Biochemist: The target is a chemotaxis protein from Bacillota, possibly a single domain of it: MNASASKNLDNAYSNKAQAKVIAEELKVVTTLCNGISKRSDMFRDLLDKLNNVFIKLIDQLENIVSNSGTDYSKYTEKEQGIIAMAMSVAGAIKKVLDTPILTDDGKLTDESKTTHDEMTKYLEK

The starting binder is a nanobody of 114 residues: QVQLVESGGGLVQAEGSLRLSCLVSGDISSFYYIGWYRQAPGKQREFVARIFDDDDAAYADSVRGRFTISKDNSKKTLYLQMGSLQPEDTAVYYCRLRSYRSYWGQGTQVTVSS

The predicted pose of the binder on its target:
């Protein structure tokens, strides 16, 4: 075997080994990116559902103020219930918005999983 | 006042299908979502499915892919199409409408025999 053919074969093996290492590293990054994308989609979906409820509550609050003024002590039990639910839903939205999806070093937080599970159950009660 | 009346329950063989209906009457101009819950003997009532006014639907993991929730606003009726039924689906099924408070129906029995 001449020296040129032997060198080309050695380079091909080295390049194959480097490509395998890079491919394995890319699999790890791809897995993390897929996890981040899934968690972000779950938060977007959750916020969309919470906001759908919240917009309707805001419309009801506007009607209460227009029809009954701003004196809470004069509101009916139904009107007070609408206010209480609006405050509850606003708190749920704030909790989701305040929950980081990523840690400072770019990994998925446990808090975002916990918050998603809690707020999903909130919409189930 | 809002009233909910479920129907369509009954006895069905495993792997069978059943369609539940929930007729809604009264003032529903401001509801947020409506759904199905179920309670098996000796168990707590559990979420099955819900649908928002814009037809966005969600399902419990145990029924996803087998059950389909839908509504017909012109008939004021909520549906639950139940397929691939198993004995574990045996329960009383309740319709629930969520506004600032919850309104519940009386329930309809579903029994799945092996």
């Amino acid at each position: 075997m001449n020296a040129s053919a032997s060198k080309n074969l050695d380079n091909a093996y080295s390049n194959k080994a480097q490509a395998k290492v890079i491919a394995e590293e890319l699999k790890v990054v791809t897995t993390l990116c897929n996890g981040i994308s899934k968690r972000s989609d779950m938060f977007r979906d959750l916020l969309d559902k919470l906001n759908n409820v919240f917009i309707k509550l805001i419309d009801q609050l506007e009607n209460i103020v227009s029809n009954s003024g701003t004196d809470y002590s004069k509101y009916t039990e139904k009107e007070q219930g609408i206010i209480a639910m609006a405050m509850s839903v606003a708190g749920a939205i704030k909790k989701v918005l305040d929950t980081p999806i990523l840690t400072d070093d770019g990994k998925l937080t446990d808090e975002s999983k916990t918050t998603h599970d809690e707020m999903t159950k909130y919409l189930e009660k | 006042q809002v009233q909910l009346v479920e129907s369509g329950g009954g006895l069905v063989q495993a792997e069978g299908s059943l369609r539940l209906s929930c007729l809604v009457s009264g003032d529903i101009s401001s509801f947020y979502y409506i759904g199905w819950y179920r309670q098996a003997p000796g168990k707590q009532r559990e979420f099955v499915a819900r649908i928002f006014d814009d037809d966005d639907a969600a399902y419990a993991d145990s029924v996803r892919g087998r059950f389909t929730i839908s509504k017909d606003n012109s008939k004021k009726t909520l549906y639950l199409q139940m397929g691939s039924l198993q004995p574990e689906d045996t329960a009383v099924y309740y319709c629930r409408l969520r506004s600032y408070r919850s309104y519940w129906g009386q329930g309809t029995q579903v029994t799945v025999s092996s």

Where do they meet?

Structural biologist: On a mostly helical site. Target Val53, Leu57, Ile82 and Met85 offer hydrophobic surface, with Lys49, Lys56 and Gln60 as polar neighbours, while Leu123, Glu124 and Lys125 offer backbone hydrogen bonds at the chain's end. All three binder CDR loops and some framework residues take part. Numbering is sequential along each chain, without an antibody scheme. Every structure and outcome here is computed, with no experimental confirmation.

Biochemist: The starting design is the current lead, then. Its Tyr100, in CDR3, rests against target Lys78, Gly81 and Ile82. Does Tyr100Lys disrupt association?

Structural biologist: Yes, predicted association is disrupted, and the binder has no reliable placement. A flexible, charged chain probably replaces a flat ring poorly, especially beside target Lys78.

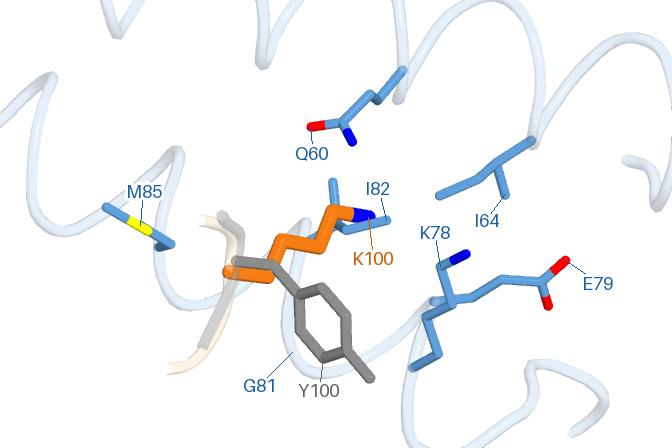
Tyr100Lys is overlaid on the lead's pose near target Lys78, Gly81 and Ile82, with the old side chain gray, the new one orange and target residues blue. These views use one predicted model apiece and draw its polar contacts as dashes; the discussion ignores those that don't recur across predictions.

Biochemist: Binder Phe31, in CDR1, hydrogen-bonds through its backbone to target Lys56, and Ser99, next to that Tyr100 contact, grazes target Met85. With Phe31Ile + Ser99Thr + Tyr100Trp, would binding get stronger?

Structural biologist: No, it is predicted to weaken instead. The new contacts are uncertain. Tryptophan may be too bulky for the tyrosine's place, but any of the swaps could be responsible.

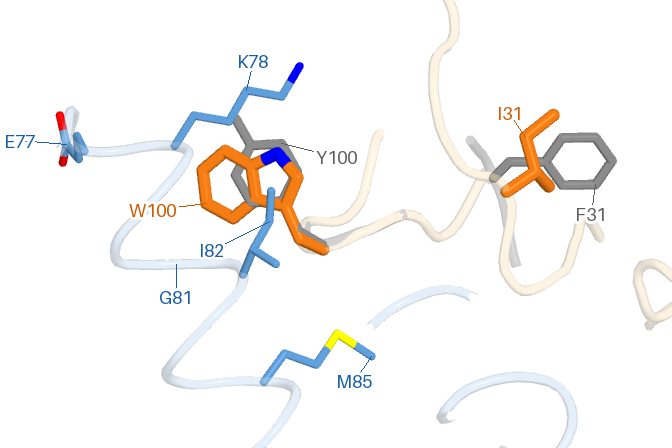
Tyr100Trp and Phe31Ile are overlaid on the lead's pose, with target Lys78, Ile82 and Met85.

Biochemist: Binder Tyr33, in CDR1, lies against target Val53 and hydrogen-bonds to the backbone of target Leu123. Characterise the effect of Tyr33Thr.

Structural biologist: Unfavourable: modelled binding suffers, and no dependable pose emerges. Threonine keeps a hydroxyl, but is probably too short to deliver it to the same spot.

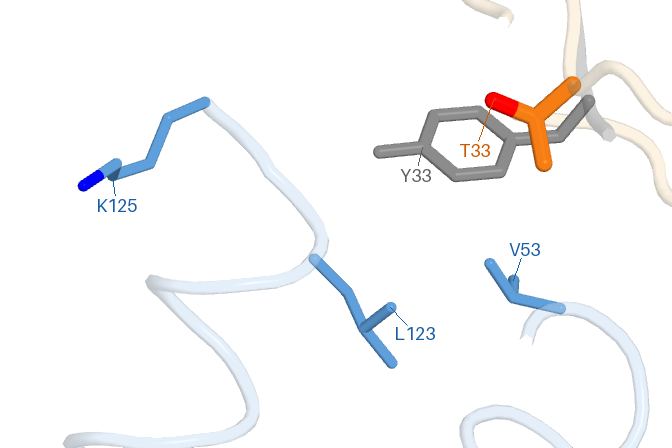
Tyr33Thr is overlaid on the lead's pose beside target Val53, Leu123 and Lys125.

Biochemist: Lysine has more reach toward those tyrosine partners, target Val53 and Leu123. Is complex formation favoured or disfavoured by Tyr33Lys?

Structural biologist: Disfavoured in the prediction, with the binder's position unresolved. Length and a hydrogen-bond donor seem insufficient, which suggests that the ring's shape matters.

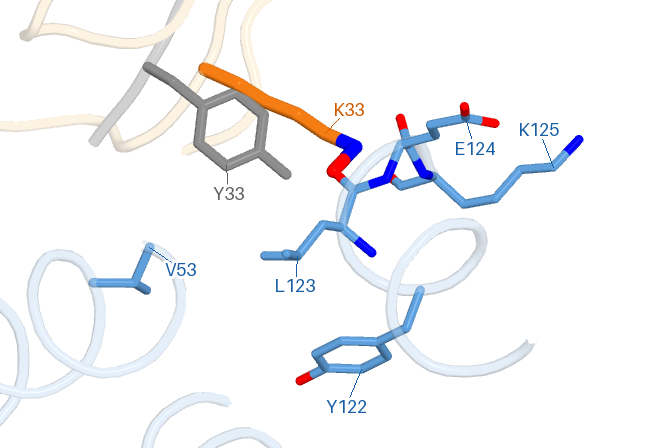
Tyr33Lys is shown with target Val53 and Tyr122 through Lys125.

Biochemist: Back at binder Tyr100, on target Lys78, Gly81 and Ile82, would you expect Tyr100His to loosen the hold?

Structural biologist: Yes, the computed hold loosens. There are no trustworthy new contacts to read, but a smaller, more polar ring may cover that patch less well.

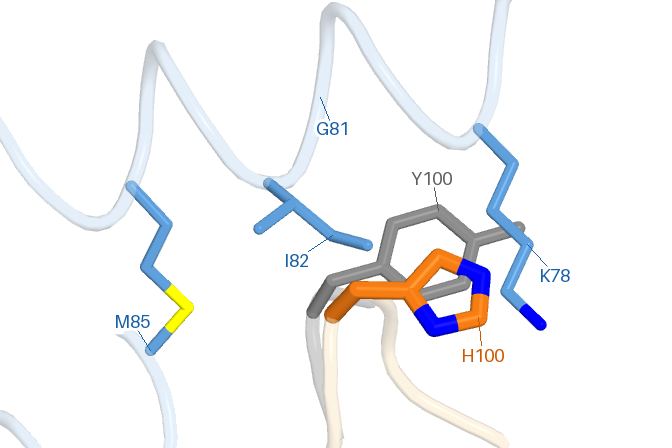
Tyr100His is overlaid on the lead's pose near target Lys78, Gly81 and Ile82.

Biochemist: Beside Phe31 and its backbone bond, binder Tyr32 nestles against target Val53, Lys56, Leu57 and Met85 and hydrogen-bonds to Gln60. Binder Arg50, in CDR2, touches target Leu123 and sits near the like-charged Lys49. Would I regret ordering Phe31Leu + Tyr32Phe + Arg50Gly?

Structural biologist: Probably; predicted binding gets worse, without a settled pose. The design removes a hydroxyl and an entire arginine side chain while shrinking position 31, and those costs cannot be separated.

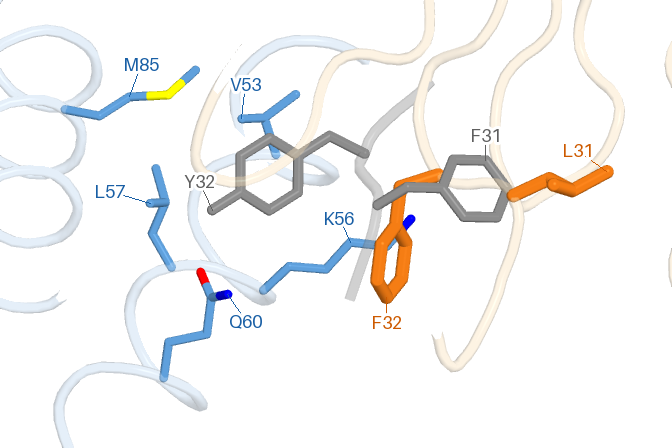
Tyr32Phe and Phe31Leu are overlaid on the lead's pose near target Val53, Lys56 and Gln60.

Biochemist: Does Tyr33Ala, trimming the ring that meets target Val53 and Leu123, disrupt association?

Structural biologist: Yes, association is disrupted in the model, and the placement is uncertain. A methyl group cannot make the hydrogen bond and presumably gives up most of the packing too.

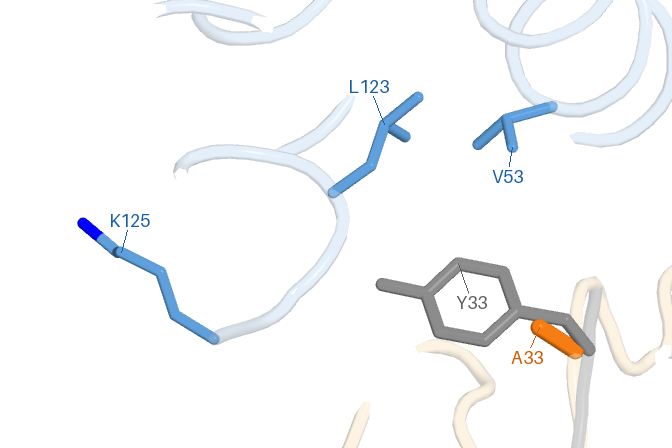
Tyr33Ala is overlaid on the lead's pose beside target Val53, Leu123 and Lys125.

Biochemist: Binder Asp53 skims target Lys56, binder Arg98 leans on target Met85, and Tyr33 still spans target Val53 and Leu123. If the binder carried Tyr33Arg + Asp53Glu + Arg98Phe, would binding get stronger?

Structural biologist: No, it is expected to weaken. No convincing arrangement appears. Losing Tyr33 could be enough, given the single swaps there, so this says little about the other two.

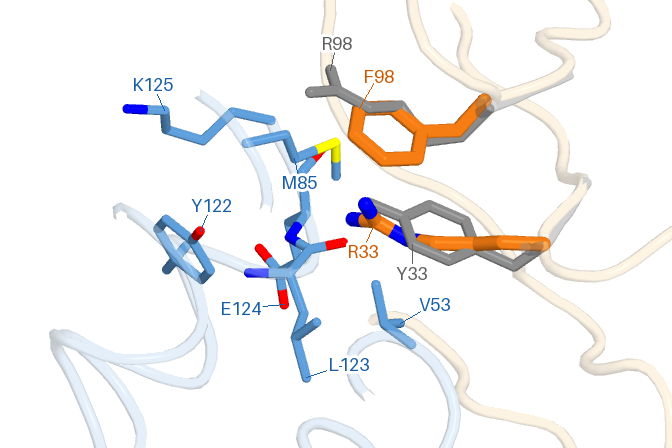
Tyr33Arg and Arg98Phe are overlaid on the lead's pose near target Val53, Met85 and Leu123.

Biochemist: Binder Arg96, in CDR3, hydrogen-bonds to the backbone of target Lys125, while Tyr33 and Arg50 both meet target Leu123. Characterise Tyr33Glu + Arg50Phe + Arg96Asp.

Structural biologist: Unfavourable: predicted binding suffers, and the contacts cannot be assigned. Carboxylates cannot donate hydrogen bonds to backbone carbonyls and might be repelled by target Glu124, though no one swap can be blamed.

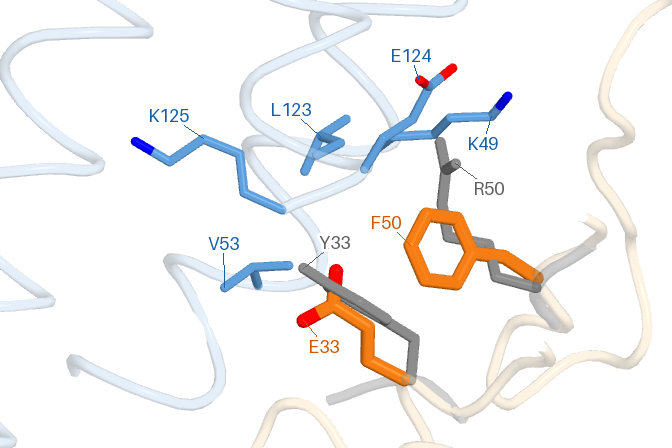
Tyr33Glu and Arg50Phe are overlaid on the lead's pose near target Lys49, Leu123 and Glu124.

Biochemist: Phe31Leu + Arg50Pro + Arg96Ser changes residues touching target Lys56, Leu123 and Lys125, respectively. Is complex formation favoured or disfavoured?

Structural biologist: Disfavoured, as computed, with no firm pose. Proline could distort the binder's strand, and serine probably lacks arginine's reach, but neither effect is isolated.

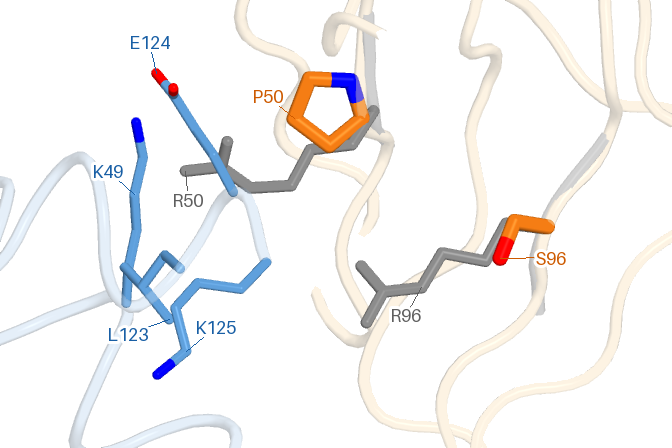
Arg50Pro and Arg96Ser are overlaid on the lead's pose near target Lys49, Leu123 and Lys125.

Biochemist: Binder Arg50 rests on target Leu123 with its charge near target Lys49. Would you expect Arg50Phe alone to loosen the hold?

Structural biologist: Yes, the modelled hold loosens, leaving the geometry unclear. Removing the charge apparently does not make up for putting a rigid ring where a flexible, polar side chain was.

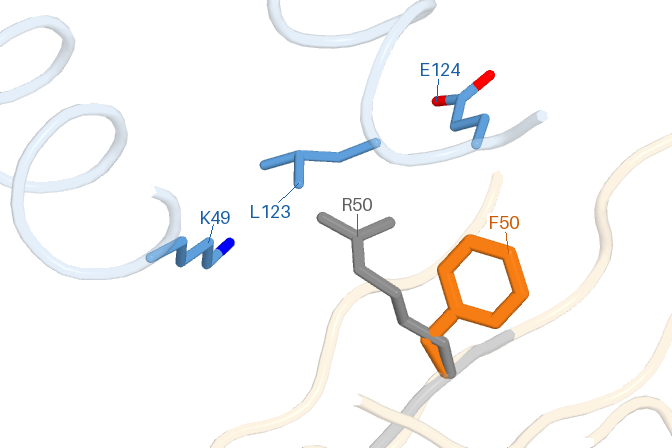
Arg50Phe is overlaid on the lead's pose beside target Lys49, Leu123 and Glu124.

Biochemist: Is Tyr32Asn something I'd regret ordering? That tyrosine contacts target Val53, Lys56, Leu57, Gln60 and Met85.

Structural biologist: Probably; binding is predicted to get worse. The binder cannot be placed with confidence. Asparagine can hydrogen-bond, but likely leaves the hydrophobic patch unfilled.

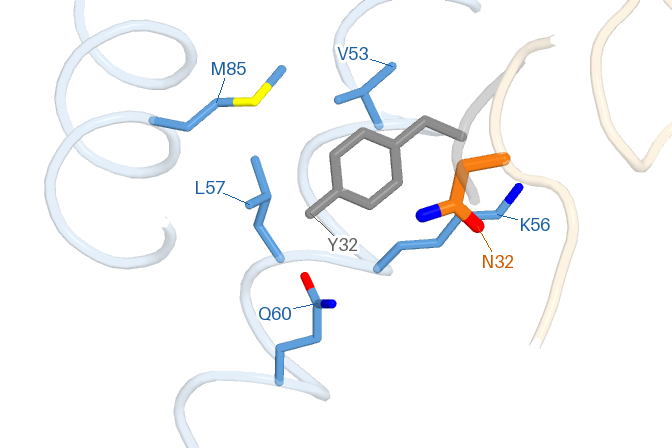
Tyr32Asn is overlaid on the lead's pose near target Val53, Leu57, Gln60 and Met85.

Biochemist: Does Tyr33Ser + Arg50Pro + Arg96Leu disrupt association? The old residues all meet the target's end, at Leu123 or Lys125.

Structural biologist: Yes, computed association is disrupted, with no credible pose. Lost hydrogen bonds, lost packing and strain from proline could each contribute. The starting design remains the current lead.

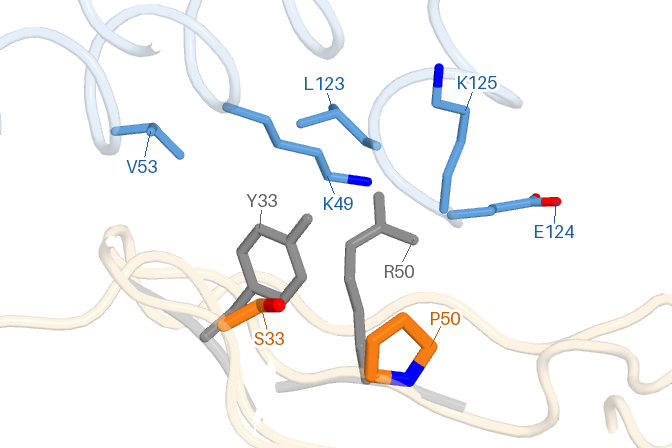
Tyr33Ser and Arg50Pro are overlaid on the lead's pose near target Lys49, Val53 and Leu123.

Biochemist: Binder Phe31 uses its backbone to bond to target Lys56. With Phe31Trp, would binding get stronger?

Structural biologist: Yes, it is predicted to get stronger, and this becomes the current lead. Trp31 only brushes target Lys56, while binder Ser30 gains a hydrogen bond to target Gln60. Binder Asp56 is no longer close to the like-charged target Asp45, and binder Arg50 loses its packing against target Leu123. The tryptophan's own contacts don't explain the gain, which may come from a small shift in seating.

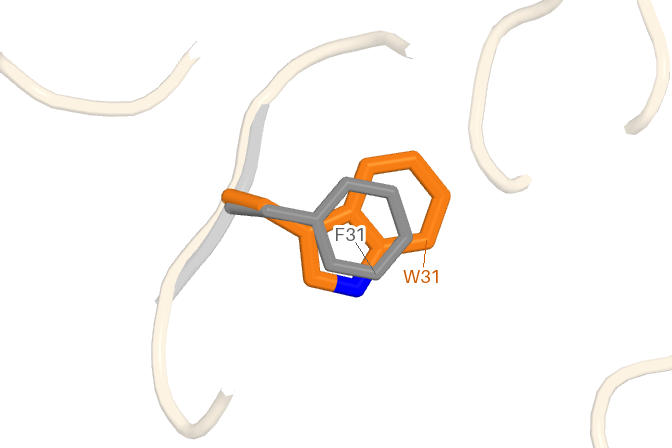
Phe31Trp is shown with no target residue close enough to be drawn.

Biochemist: Binder Ala58, in CDR2, has no consistent target contact in this lead. Characterise the effect of Ala58Phe.

Structural biologist: Strongly unfavourable: predicted binding suffers greatly, and the pose becomes unreliable. No lost contact accounts for it; perhaps this arrangement has no room for a ring.

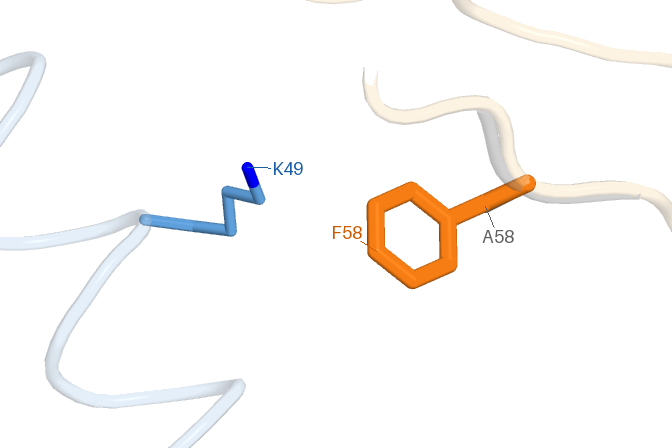
Ala58Phe is overlaid on the lead's pose beside target Lys49.

Biochemist: Binder Arg50 now only grazes target Lys49 and Leu123. Is complex formation favoured or disfavoured by Arg50Lys?

Structural biologist: Heavily disfavoured in the model, so the Trp31 design stays the current lead. No clear placement emerges, and such light contacts don't explain so large a loss from a swap that keeps the charge.

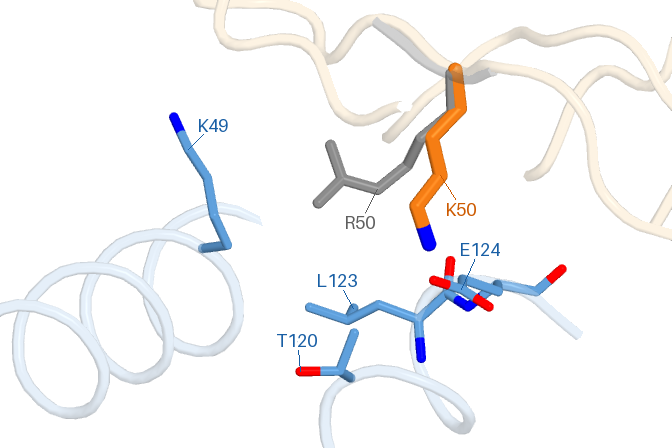
Arg50Lys is overlaid on the lead's pose near target Lys49, Thr120, Leu123 and Glu124.

Biochemist: Binder Asp54, in CDR2, forms a salt bridge with target Lys49. Trp31 lightly touches target Lys56, as Arg50 does target Lys49 and Leu123. Would you expect Trp31Phe + Arg50Lys + Asp54Thr to loosen the hold?

Structural biologist: No, it tightens the predicted hold, and this becomes the current lead, with the original Phe31 restored and still just brushing target Lys56. Lys50 hydrogen-bonds to the backbone of target Leu123, and Thr54 both rests against and hydrogen-bonds to target Asn52.

Elsewhere, binder Tyr33 gains a bond to the backbone of target Lys125, and Ala58 now lies against target Lys49. Binder Tyr100 loses target Ile82, and Asp56 is again near target Asp45. Since Arg50Lys alone fared so poorly, its effect seems to depend on position 31, position 54 or both, and no single swap earns the credit.

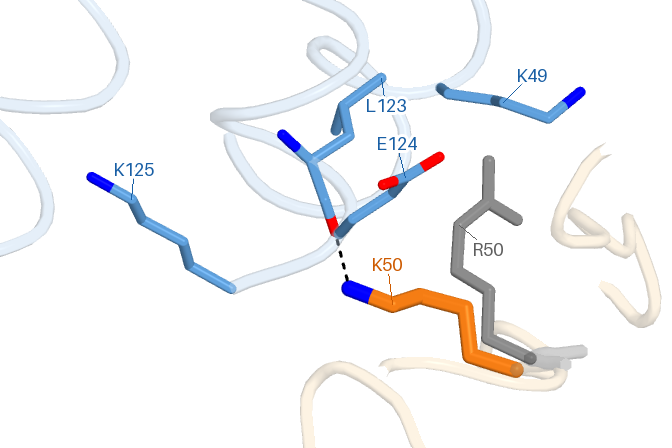
Arg50Lys is shown with target Lys49, Leu123, Glu124 and Lys125.

Biochemist: With binder Ala58 lying against target Lys49, is Ala58Phe something I'd regret ordering on this lead?

Structural biologist: No, it improves predicted binding and joins the current lead. Phe58 packs against target Lys49, Leu123 and Glu124, and binder Asp56 is again clear of target Asp45. The ring plausibly bridges the leucine and the carbon stems of the two charged residues. The same swap was very costly earlier, so the changes at 31, 50 and 54 may have made room for it or brought it within reach.

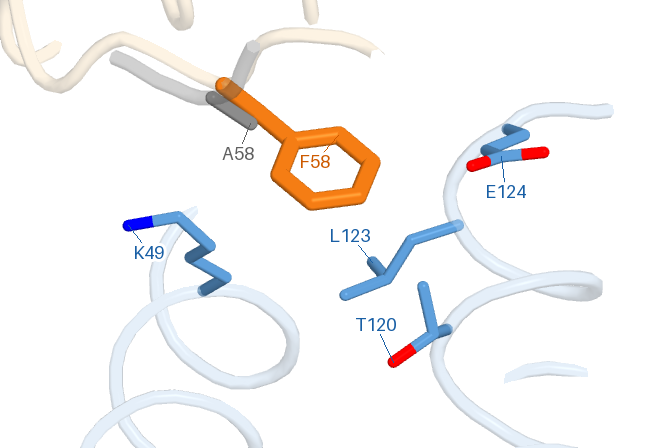
Ala58Phe is shown with target Lys49, Thr120, Leu123 and Glu124.

Biochemist: Binder Tyr32 now sits against target Val53, Lys56, Leu57, Gln60 and Met85, still hydrogen-bonding to Gln60. Does Tyr32Phe disrupt association?

Structural biologist: No, predicted association is about the same, and the current lead keeps tyrosine. Phe32 loses target Gln60 but retains the other packing and adds target Ile82. Binder Tyr100 also regains Ile82, and the backbone of binder Ala57 bonds to target Lys49. Set beside Tyr32Asn in the starting design, this suggests the ring matters more than the hydroxyl.

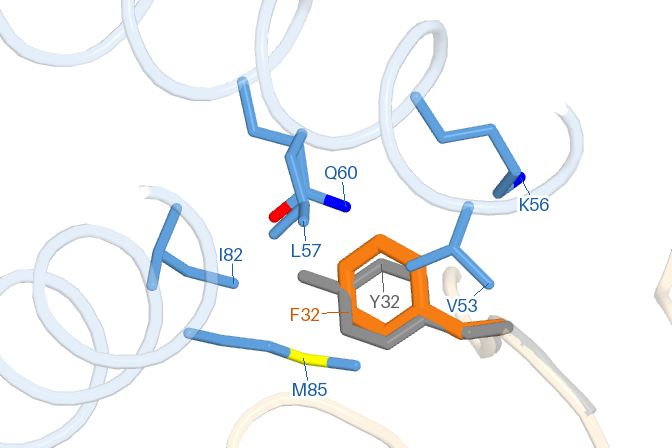
Tyr32Phe is shown with target Val53, Lys56, Leu57, Gln60, Ile82 and Met85.

Biochemist: Which design comes out best overall?

Structural biologist: The one carrying Arg50Lys + Asp54Thr + Ala58Phe, which has a confidently modelled interface and is predicted to bind far better than the start: QVQLVESGGGLVQAEGSLRLSCLVSGDISSFYYIGWYRQAPGKQREFVAKIFDTDDAFYADSVRGRFTISKDNSKKTLYLQMGSLQPEDTAVYYCRLRSYRSYWGQGTQVTVSS

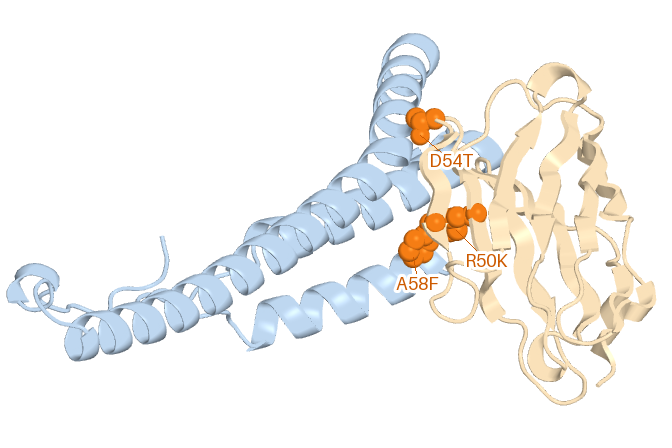
The whole final complex has the target in pale blue, the binder in pale orange and side chains that differ from the start as orange spheres.

Biochemist: So what does this target want from a binder?

Structural biologist: The predictions favour aromatic packing surrounded by hydrogen bonds. Binder position 32 wants tyrosine or phenylalanine over target Val53, Leu57 and Met85. Binder Phe52 covers target Lys49, Asn52 and Val53, Phe58 spans target Lys49, Leu123 and Glu124, and framework Phe47 also meets Glu124. In CDR3, Arg98 and Tyr100 rest on target Met85 and Lys78, respectively.

The target's terminal backbone suits donors with reach, here binder Tyr37, Lys50 and Arg96. Along the helix, binder Thr54 and Asp56 bond to target Asn52, and Ser30 to target Gln60, while binder Asp53 and Asp56 form salt bridges with target Lys56 and Lys49. Many of these were never swapped alone, so their importance is inferred from contacts.

The predictions also favour keeping Tyr33 and Tyr100: every replacement tried in the starting design fared worse, although Tyr33 is not among the main final contacts. They argue against a small polar residue at 32 and phenylalanine at 50, and give no support to glycine or proline there. Above all, they favour Lys50 and Phe58 in combination with Phe31 and Thr54, since each, added alone to the Trp31 design, sharply weakens predicted binding.